Scientist: This site mixes exposed aromatic and aliphatic side chains with charged ones, across strands and loops. How does a nanobody cover the greasy parts without stranding a charge away from water? The target is fructose-6-phosphate aldolase from Bacteroidota, possibly just one domain.

Target sequence: MYIIKVKGKAKIPDYIQLRDDNFVLIAYFRADRPLKNLDKYGLEGKEEALQEVINQLPFGKIQALDI

Starting nanobody: EVQLLESGGGEVQPGGSLRLSCAASGFTIRNYPLSWYRQAPGKQREWVSTIEIRGATFYAESVKGRFTISRDNAKNTLYLQMSSLRAEDTAVYYCAAEEIIFDSDDVEATTGRTYWGQGTLVTVKP

Computed backbone of the complex, before any changes:
């Protein structure tokens, strides 16, 4: 699974993408909102770990998500 | 109805260049993340490149510096400019559009369908 933070423009917020190992889009959500519904991505109970990854993630970097 | 149609494939010598096109109908490409994938004979389909709704581009490491993804919103068409082609680039190339359904607040999105083209064959000869 990969995670990417996409920089917003003007009034458009920053977004987070989750992509599978073949880079197919799994999730697309605002970076500035609380994490929810992580069970549908197989990340149930990993909200704090995922939030820390997001906080440290540079914009535009494709990063493996190993939490 | 969403449709994607690839073209521009063919035979090319090593070091050569090709430009692939993917004409979209039934939706406005500006509002979709768009990708190229490829599948070599006997291998799994692999990701090549993505262009985001806002124009950011991403590339698989194997093609970085050689391939350029772009789009023309006026022609509703996605492109892949391929340069410095190698035998390992031989594959059927597919374009894909990833549907994203935002809620009314643009806070969360649900992923919809992934739409695929039928593919265009690129052959890099010795």
């Amino acid at each position: 699974m990969y995670i990417i933070k996409v920089k917003g423009k003007a009034k458009i917020p920053d977004y987070i993408q989750l992509r599978d190992d073949n880079f197919v889009l799994i999730a697309y959500f605002r970076a500035d909102r609380p994490l929810k519904n992580l069970d549908k991505y197989g990340l149930e109970g990993k909200e704090e770990a995922l939030q820390e990854v997001i906080n440290q993630l540079p914009f535009g970097k494709i990063q493996a998500l190993d939490i | 109805e969403v449709q994607l149609l690839e073209s521009g494939g063919g035979e090319v010598q090593p070091g050569g260049s090709l430009r692939l096109s993917c004409a979209a109908s039934g939706f406005t490409i500006r509002n979709y993340p768009l990708s190229w994938y490829r599948q070599a004979p006997g291998k799994q389909r692999e990701w090549v490149s993505t262009i985001e709704i806002r124009g950011a581009t991403f590339y698989a490491e194997s093609v970085k510096g050689r391939f350029t993804i772009s789009r023309d919103n006026a022609k509703n068409t996605l492109y892949l400019q391929m340069s410095s082609l190698r035998a390992e680039d031989t594959a059927v190339y597919y374009c894909a559009a990833e549907e994203i359904i935002f809620d009314s607040d643009d806070v969360e999105a649900t992923t919809g369908r992934t739409y695929w083209g039928q593919g265009t064959l690129v052959t890099v000869k010795p």

Colleague: We can compare each variant with the working design, the best one so far. Every structure and binding outcome here is predicted from a modeled interface, not measured.

Scientist: What does R54I do in the binder's CDR2?

Colleague: R54 lies against target I12 and Y15 and hydrogen-bonds to target Y28. The substitution is predicted to be neutral and is not kept. Isoleucine meets target V6, G8 and I12, so nonpolar contact may offset the lost bond.

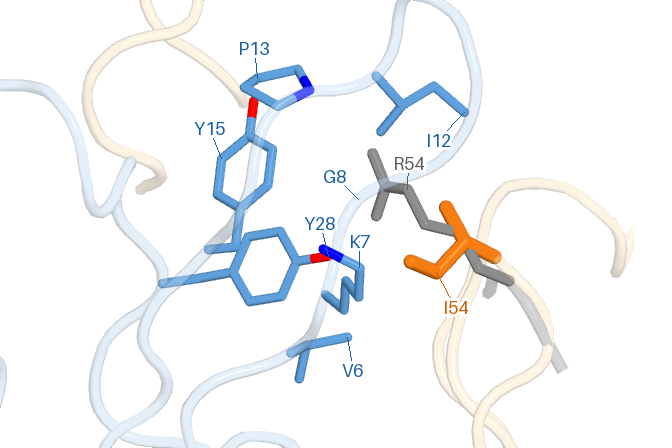
R54I near target V6, I12 and Y28, with the old side chain gray, the new one orange and target residues blue. Throughout, dashed lines are the polar contacts of just the one model drawn; a bond that most other predictions lack is treated as absent in the text.

Scientist: And E52S, in the same loop?

Colleague: E52 hydrogen-bonds to target Q17 and forms a salt bridge with target R19. Predicted affinity is lower with serine. No reliable pose emerges, but serine is probably too short to reach those partners.

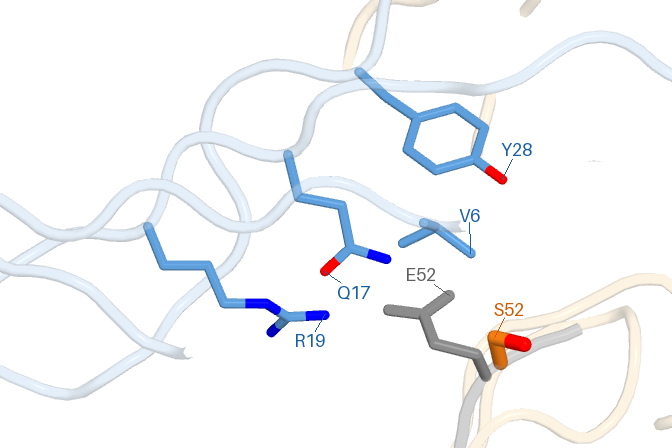
E52S beside target Q17 and R19.

Scientist: What about A109V/T111N in CDR3?

Colleague: A109 touches target Y28 and pairs with its backbone, while T111 contacts target L25 and I26. Predicted affinity is about the same. Yet V109 only grazes target Y41, and N111 has no steady partner. Neighbors may compensate: binder E108 takes over the backbone bond, and binder D106 pairs with target R33.

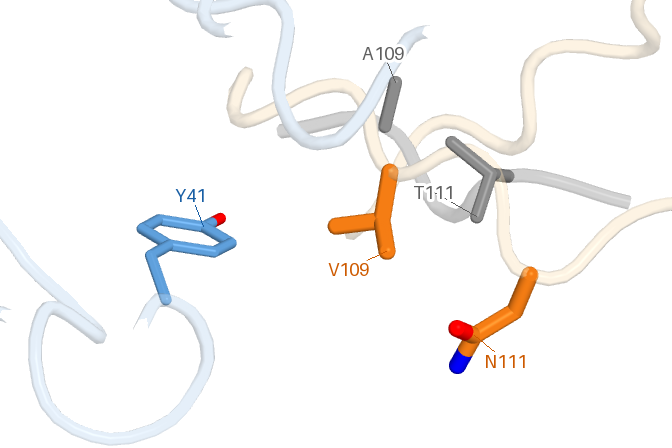
A109V/T111N near target Y41, with the old binder laid onto the new pose.

Scientist: And R54W/A109V?

Colleague: Both original residues contact target Y28, with R54 also reaching target I12 and Y15. The predicted effect is neutral. Tryptophan covers all three and valine keeps alanine's contacts, which may explain the tolerance.

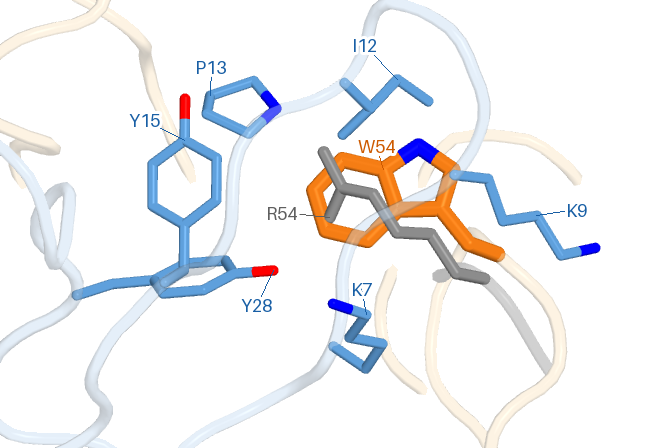
R54W among target I12, Y15 and Y28.

Scientist: How does I53E/D105F fare?

Colleague: I53 only brushes target Y28, as D105 does target R30. The pair is predicted to be neutral. E53 gains a hydrogen bond to target Y28 and F105 finds no lasting contact. CDR3 loses backbone bonds to the target, perhaps canceling the gain.

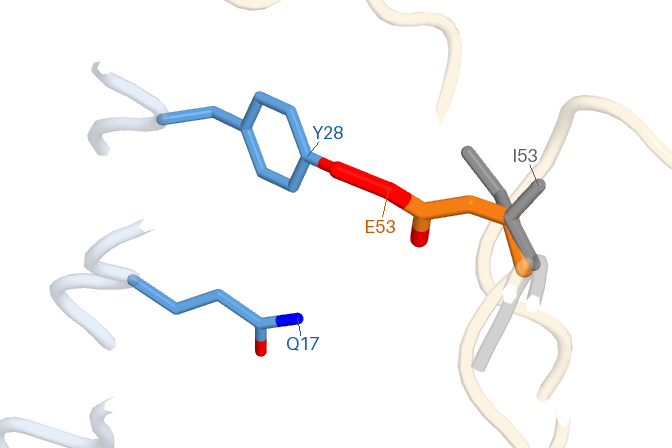
I53E near target Q17 and Y28.

Scientist: What happens with E98V?

Colleague: E98, in CDR3, forms a salt bridge with target R19, rests on target L25 and hydrogen-bonds to its backbone. Valine is predicted to weaken binding. The pose is uncertain, but a hydrocarbon side chain can supply neither polar interaction, a likely cause.

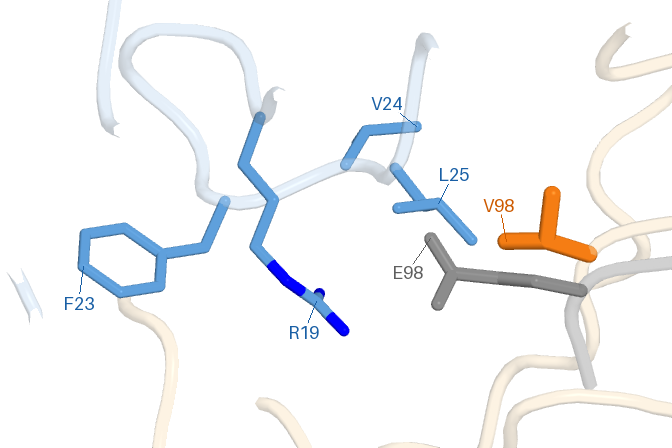
E98V beside target R19 and L25.

Scientist: And V107D/A109W?

Colleague: V107 pairs with the backbone of target R30 and touches target R33, while A109 sits on target Y28. Predicted affinity hardly moves, so the start remains the working design. D107 forms a salt bridge with target R33, and W109 covers target Y15 and Y28. Binder F102 loses those same rings, suggesting a mere exchange of contacts.

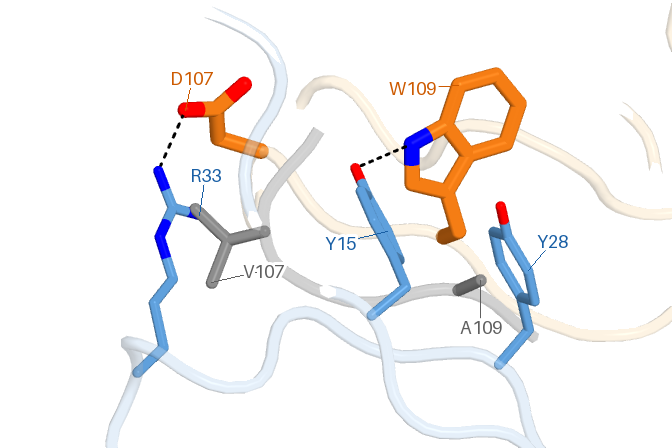
V107D/A109W near target Y15, Y28 and R33, with the old binder laid onto the new pose.

Scientist: What about R54L/V107Y?

Colleague: This replaces the arginine on target I12, Y15 and Y28 and the valine by target R30 and R33. Predicted affinity is far higher, and this becomes the working design. L54 nestles against target G8 and I12, while Y107 lies on target P13 and makes a backbone hydrogen bond with target Y15. Elsewhere, binder E108 gains a salt bridge with target R33 and binder D106 bonds to target R30, though A109 loses its backbone bond. CDR3 may be better seated, but neither substitution can be credited alone.

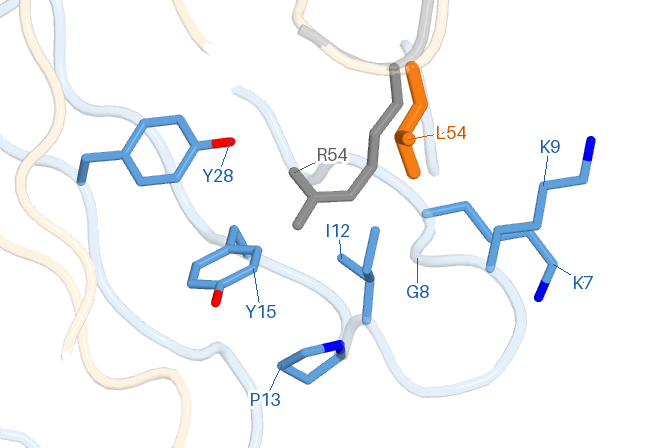
R54L near target G8, I12 and Y15.

Scientist: From there, what does T111V do?

Colleague: T111 now touches target L25 and A27. Valine is predicted to be neutral. It adds contact with target I26 and Y28, but binder A109 loses target Y15, possibly an even trade.

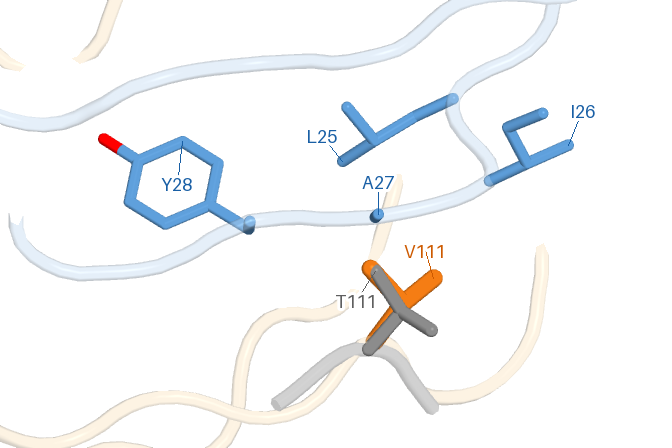
T111V along target L25, I26, A27 and Y28.

Scientist: And A109I?

Colleague: A109 fits against target Y15 and Y28. The predicted effect is negative. Isoleucine touches both rings too, but binder F102 loses target Y15, and framework contacts with target N22 and V24 drop away. The extra bulk may nudge the binder out of place.

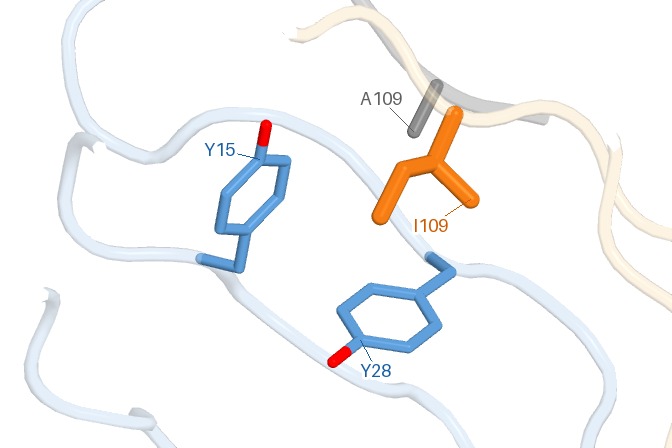
A109I beside target Y15 and Y28.

Scientist: What comes of S104G/Y107G?

Colleague: S104 has no stable partner, whereas Y107 engages target P13 and Y15. Together the substitutions are predicted to be deleterious. G104 stays unengaged, and G107 only skims target Y15 and R30. Losing the ring, loosening the loop or both could be responsible.

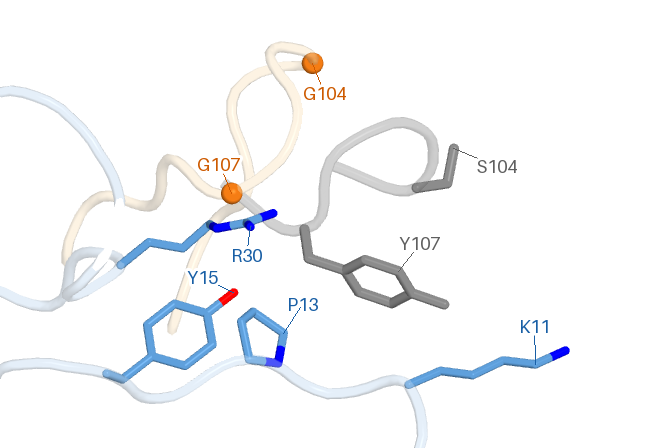
S104G/Y107G near target P13, Y15 and R30.

Scientist: How about F58L in CDR2?

Colleague: F58 rests on target I4, G60 and I62. Leucine is predicted to strengthen binding and joins the working design. It contacts target F23 and I62, so a smaller, branched side chain may fit this nonpolar patch better.

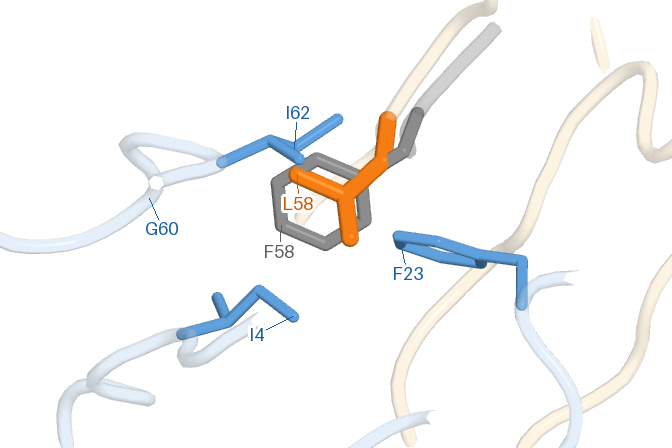
F58L among target I4, F23, G60 and I62.

Scientist: And E52M/E108R?

Colleague: Here E52 hydrogen-bonds to target Q17, and E108 pairs with target R33. Predicted affinity is lower. Methionine touches target Q17 without the bond, while arginine brings positive charge near target R33 and K36. Either could account for the decline.

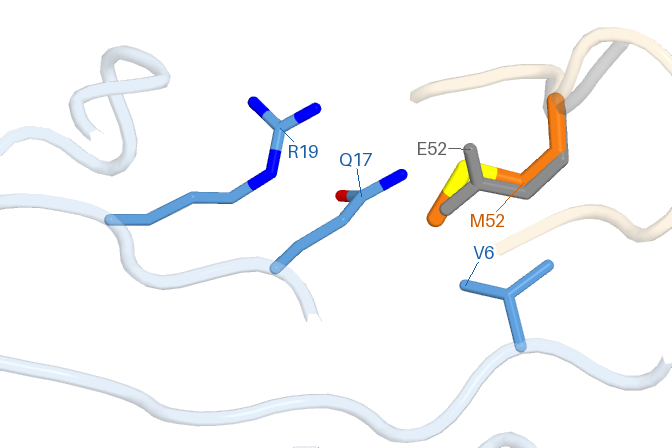
E52M near target V6, Q17 and R19.

Scientist: What does I53F/L58E give?

Colleague: I53 scarcely reaches target Y28, while L58 lies against target F23 and I62. The predicted effect is strongly negative, with no dependable pose. Burying a carboxylate on a greasy patch is a plausible cost, though F53 may contribute.

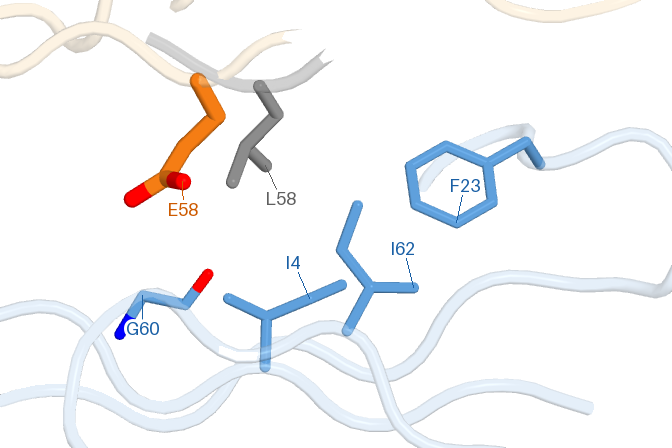
L58E beside target F23 and I62.

Scientist: What about T111V with L58 in place?

Colleague: T111 still contacts target L25 and A27, and predicted affinity is again essentially unchanged. Valine spreads onto target I26 and Y28 as before, suggesting that the hydroxyl matters little. Threonine stays.

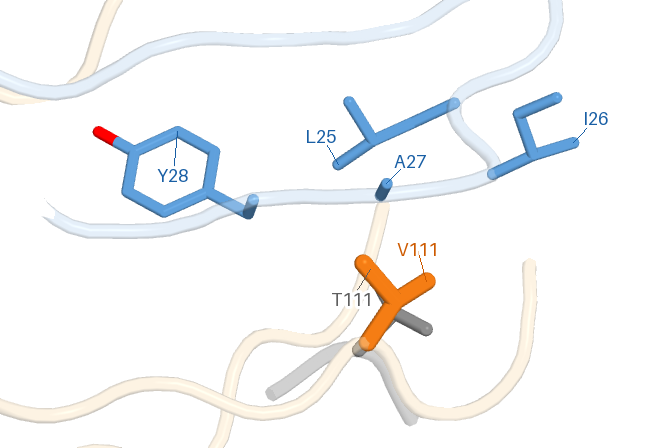
T111V beside target L25 through Y28.

Scientist: And E98Q/F102S?

Colleague: E98 holds target R19 and L25, and F102 lies across target Y15 and Y28. The pair is predicted to weaken binding greatly. No trustworthy pose shows the new contacts. Removing both a charge and an aromatic ring is the likely reason, but their shares cannot be separated.

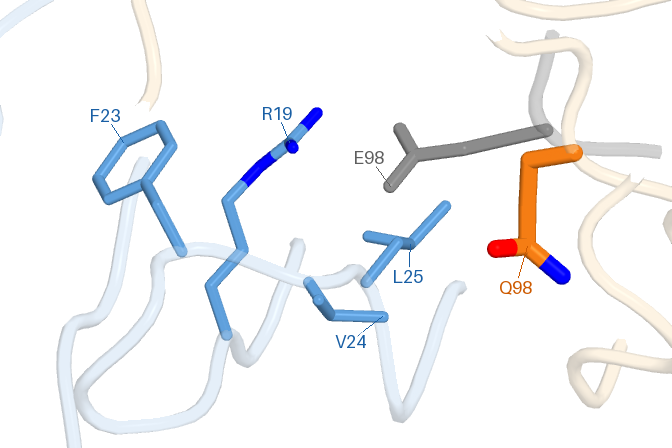
E98Q near target R19 and L25.

Scientist: How does L58R compare?

Colleague: L58 sits on target F23 and I62. Arginine is predicted to be neutral, so leucine remains. R58 contacts target G60 and I62 and hydrogen-bonds to that glycine's backbone. Unlike glutamate, it may be long enough to offer a nonpolar stem while its tip finds a polar partner.

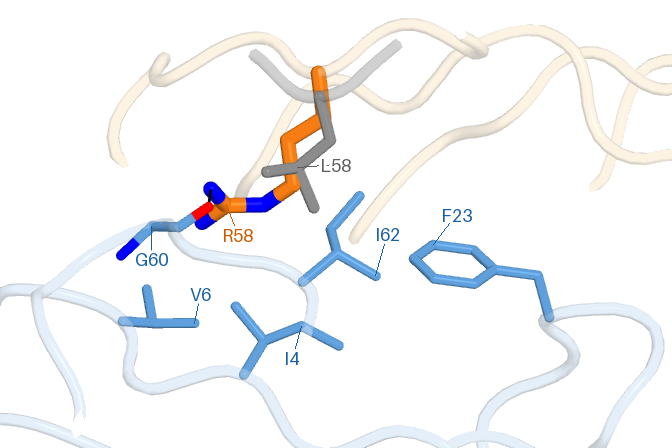
L58R near target F23, G60 and I62.

Scientist: And P33I in CDR1?

Colleague: P33 makes only glancing contact with target R19. The substitution is predicted to be beneficial and is kept. Isoleucine reaches target Y28, and covering that ring may outweigh the contacts lost elsewhere with target V24 and K9.

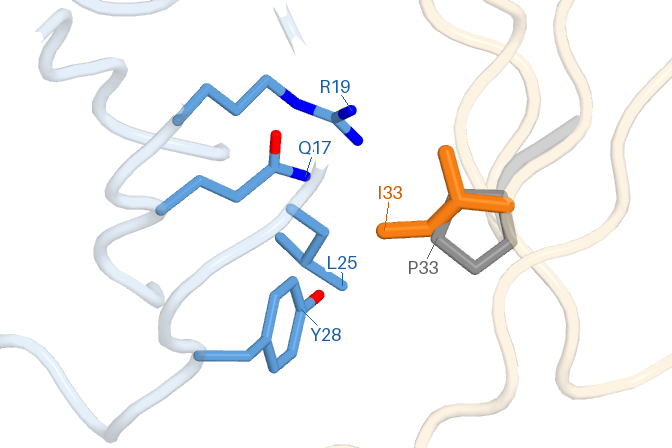
P33I near target R19, L25 and Y28.

Scientist: Which design ranks best overall?

Colleague: The one carrying P33I/R54L/F58L/V107Y. Its predicted affinity is far higher than the start's, and its interface is modeled with confidence.

Its sequence: EVQLLESGGGEVQPGGSLRLSCAASGFTIRNYILSWYRQAPGKQREWVSTIEILGATLYAESVKGRFTISRDNAKNTLYLQMSSLRAEDTAVYYCAAEEIIFDSDDYEATTGRTYWGQGTLVTVKP

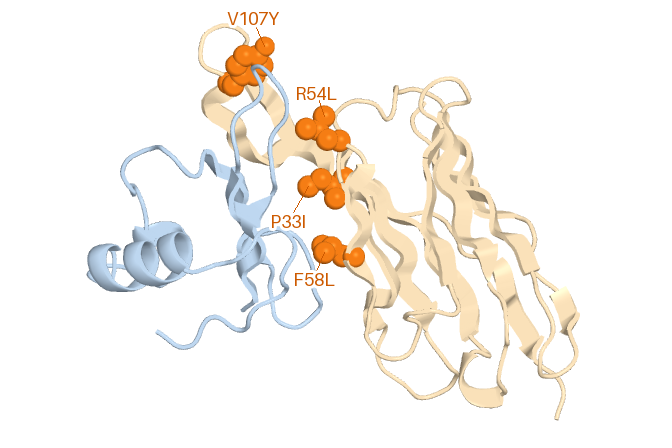
The whole final complex, with the target pale blue, the binder pale orange and side chains that differ from the start as orange spheres.

Scientist: So what does this target want from a binder?

Colleague: The predictions favor well-placed glutamates amid nonpolar contacts. Binder E98 faces target R19 and the L25 backbone, and binder E52 faces target Q17. Binder E108 complements target R33, though its contribution is never isolated.

Around them, binder I33, I100, F102 and a small A109 cover target Y28, with the latter two also on target Y15. Leucine at binder position 58 joins framework W47 on target F23 and I62. Binder L54 and Y107, favored as a pair, cover target I12 and P13.

The predictions argue against replacing the glutamates at binder positions 52 and 98, or crowding position 109 with isoleucine. Paired substitutions also caution against negative charge at 58, positive charge at 108, and stripping the rings from 102 or 107. An added contact is no guarantee of higher predicted affinity, since it often comes at the expense of another.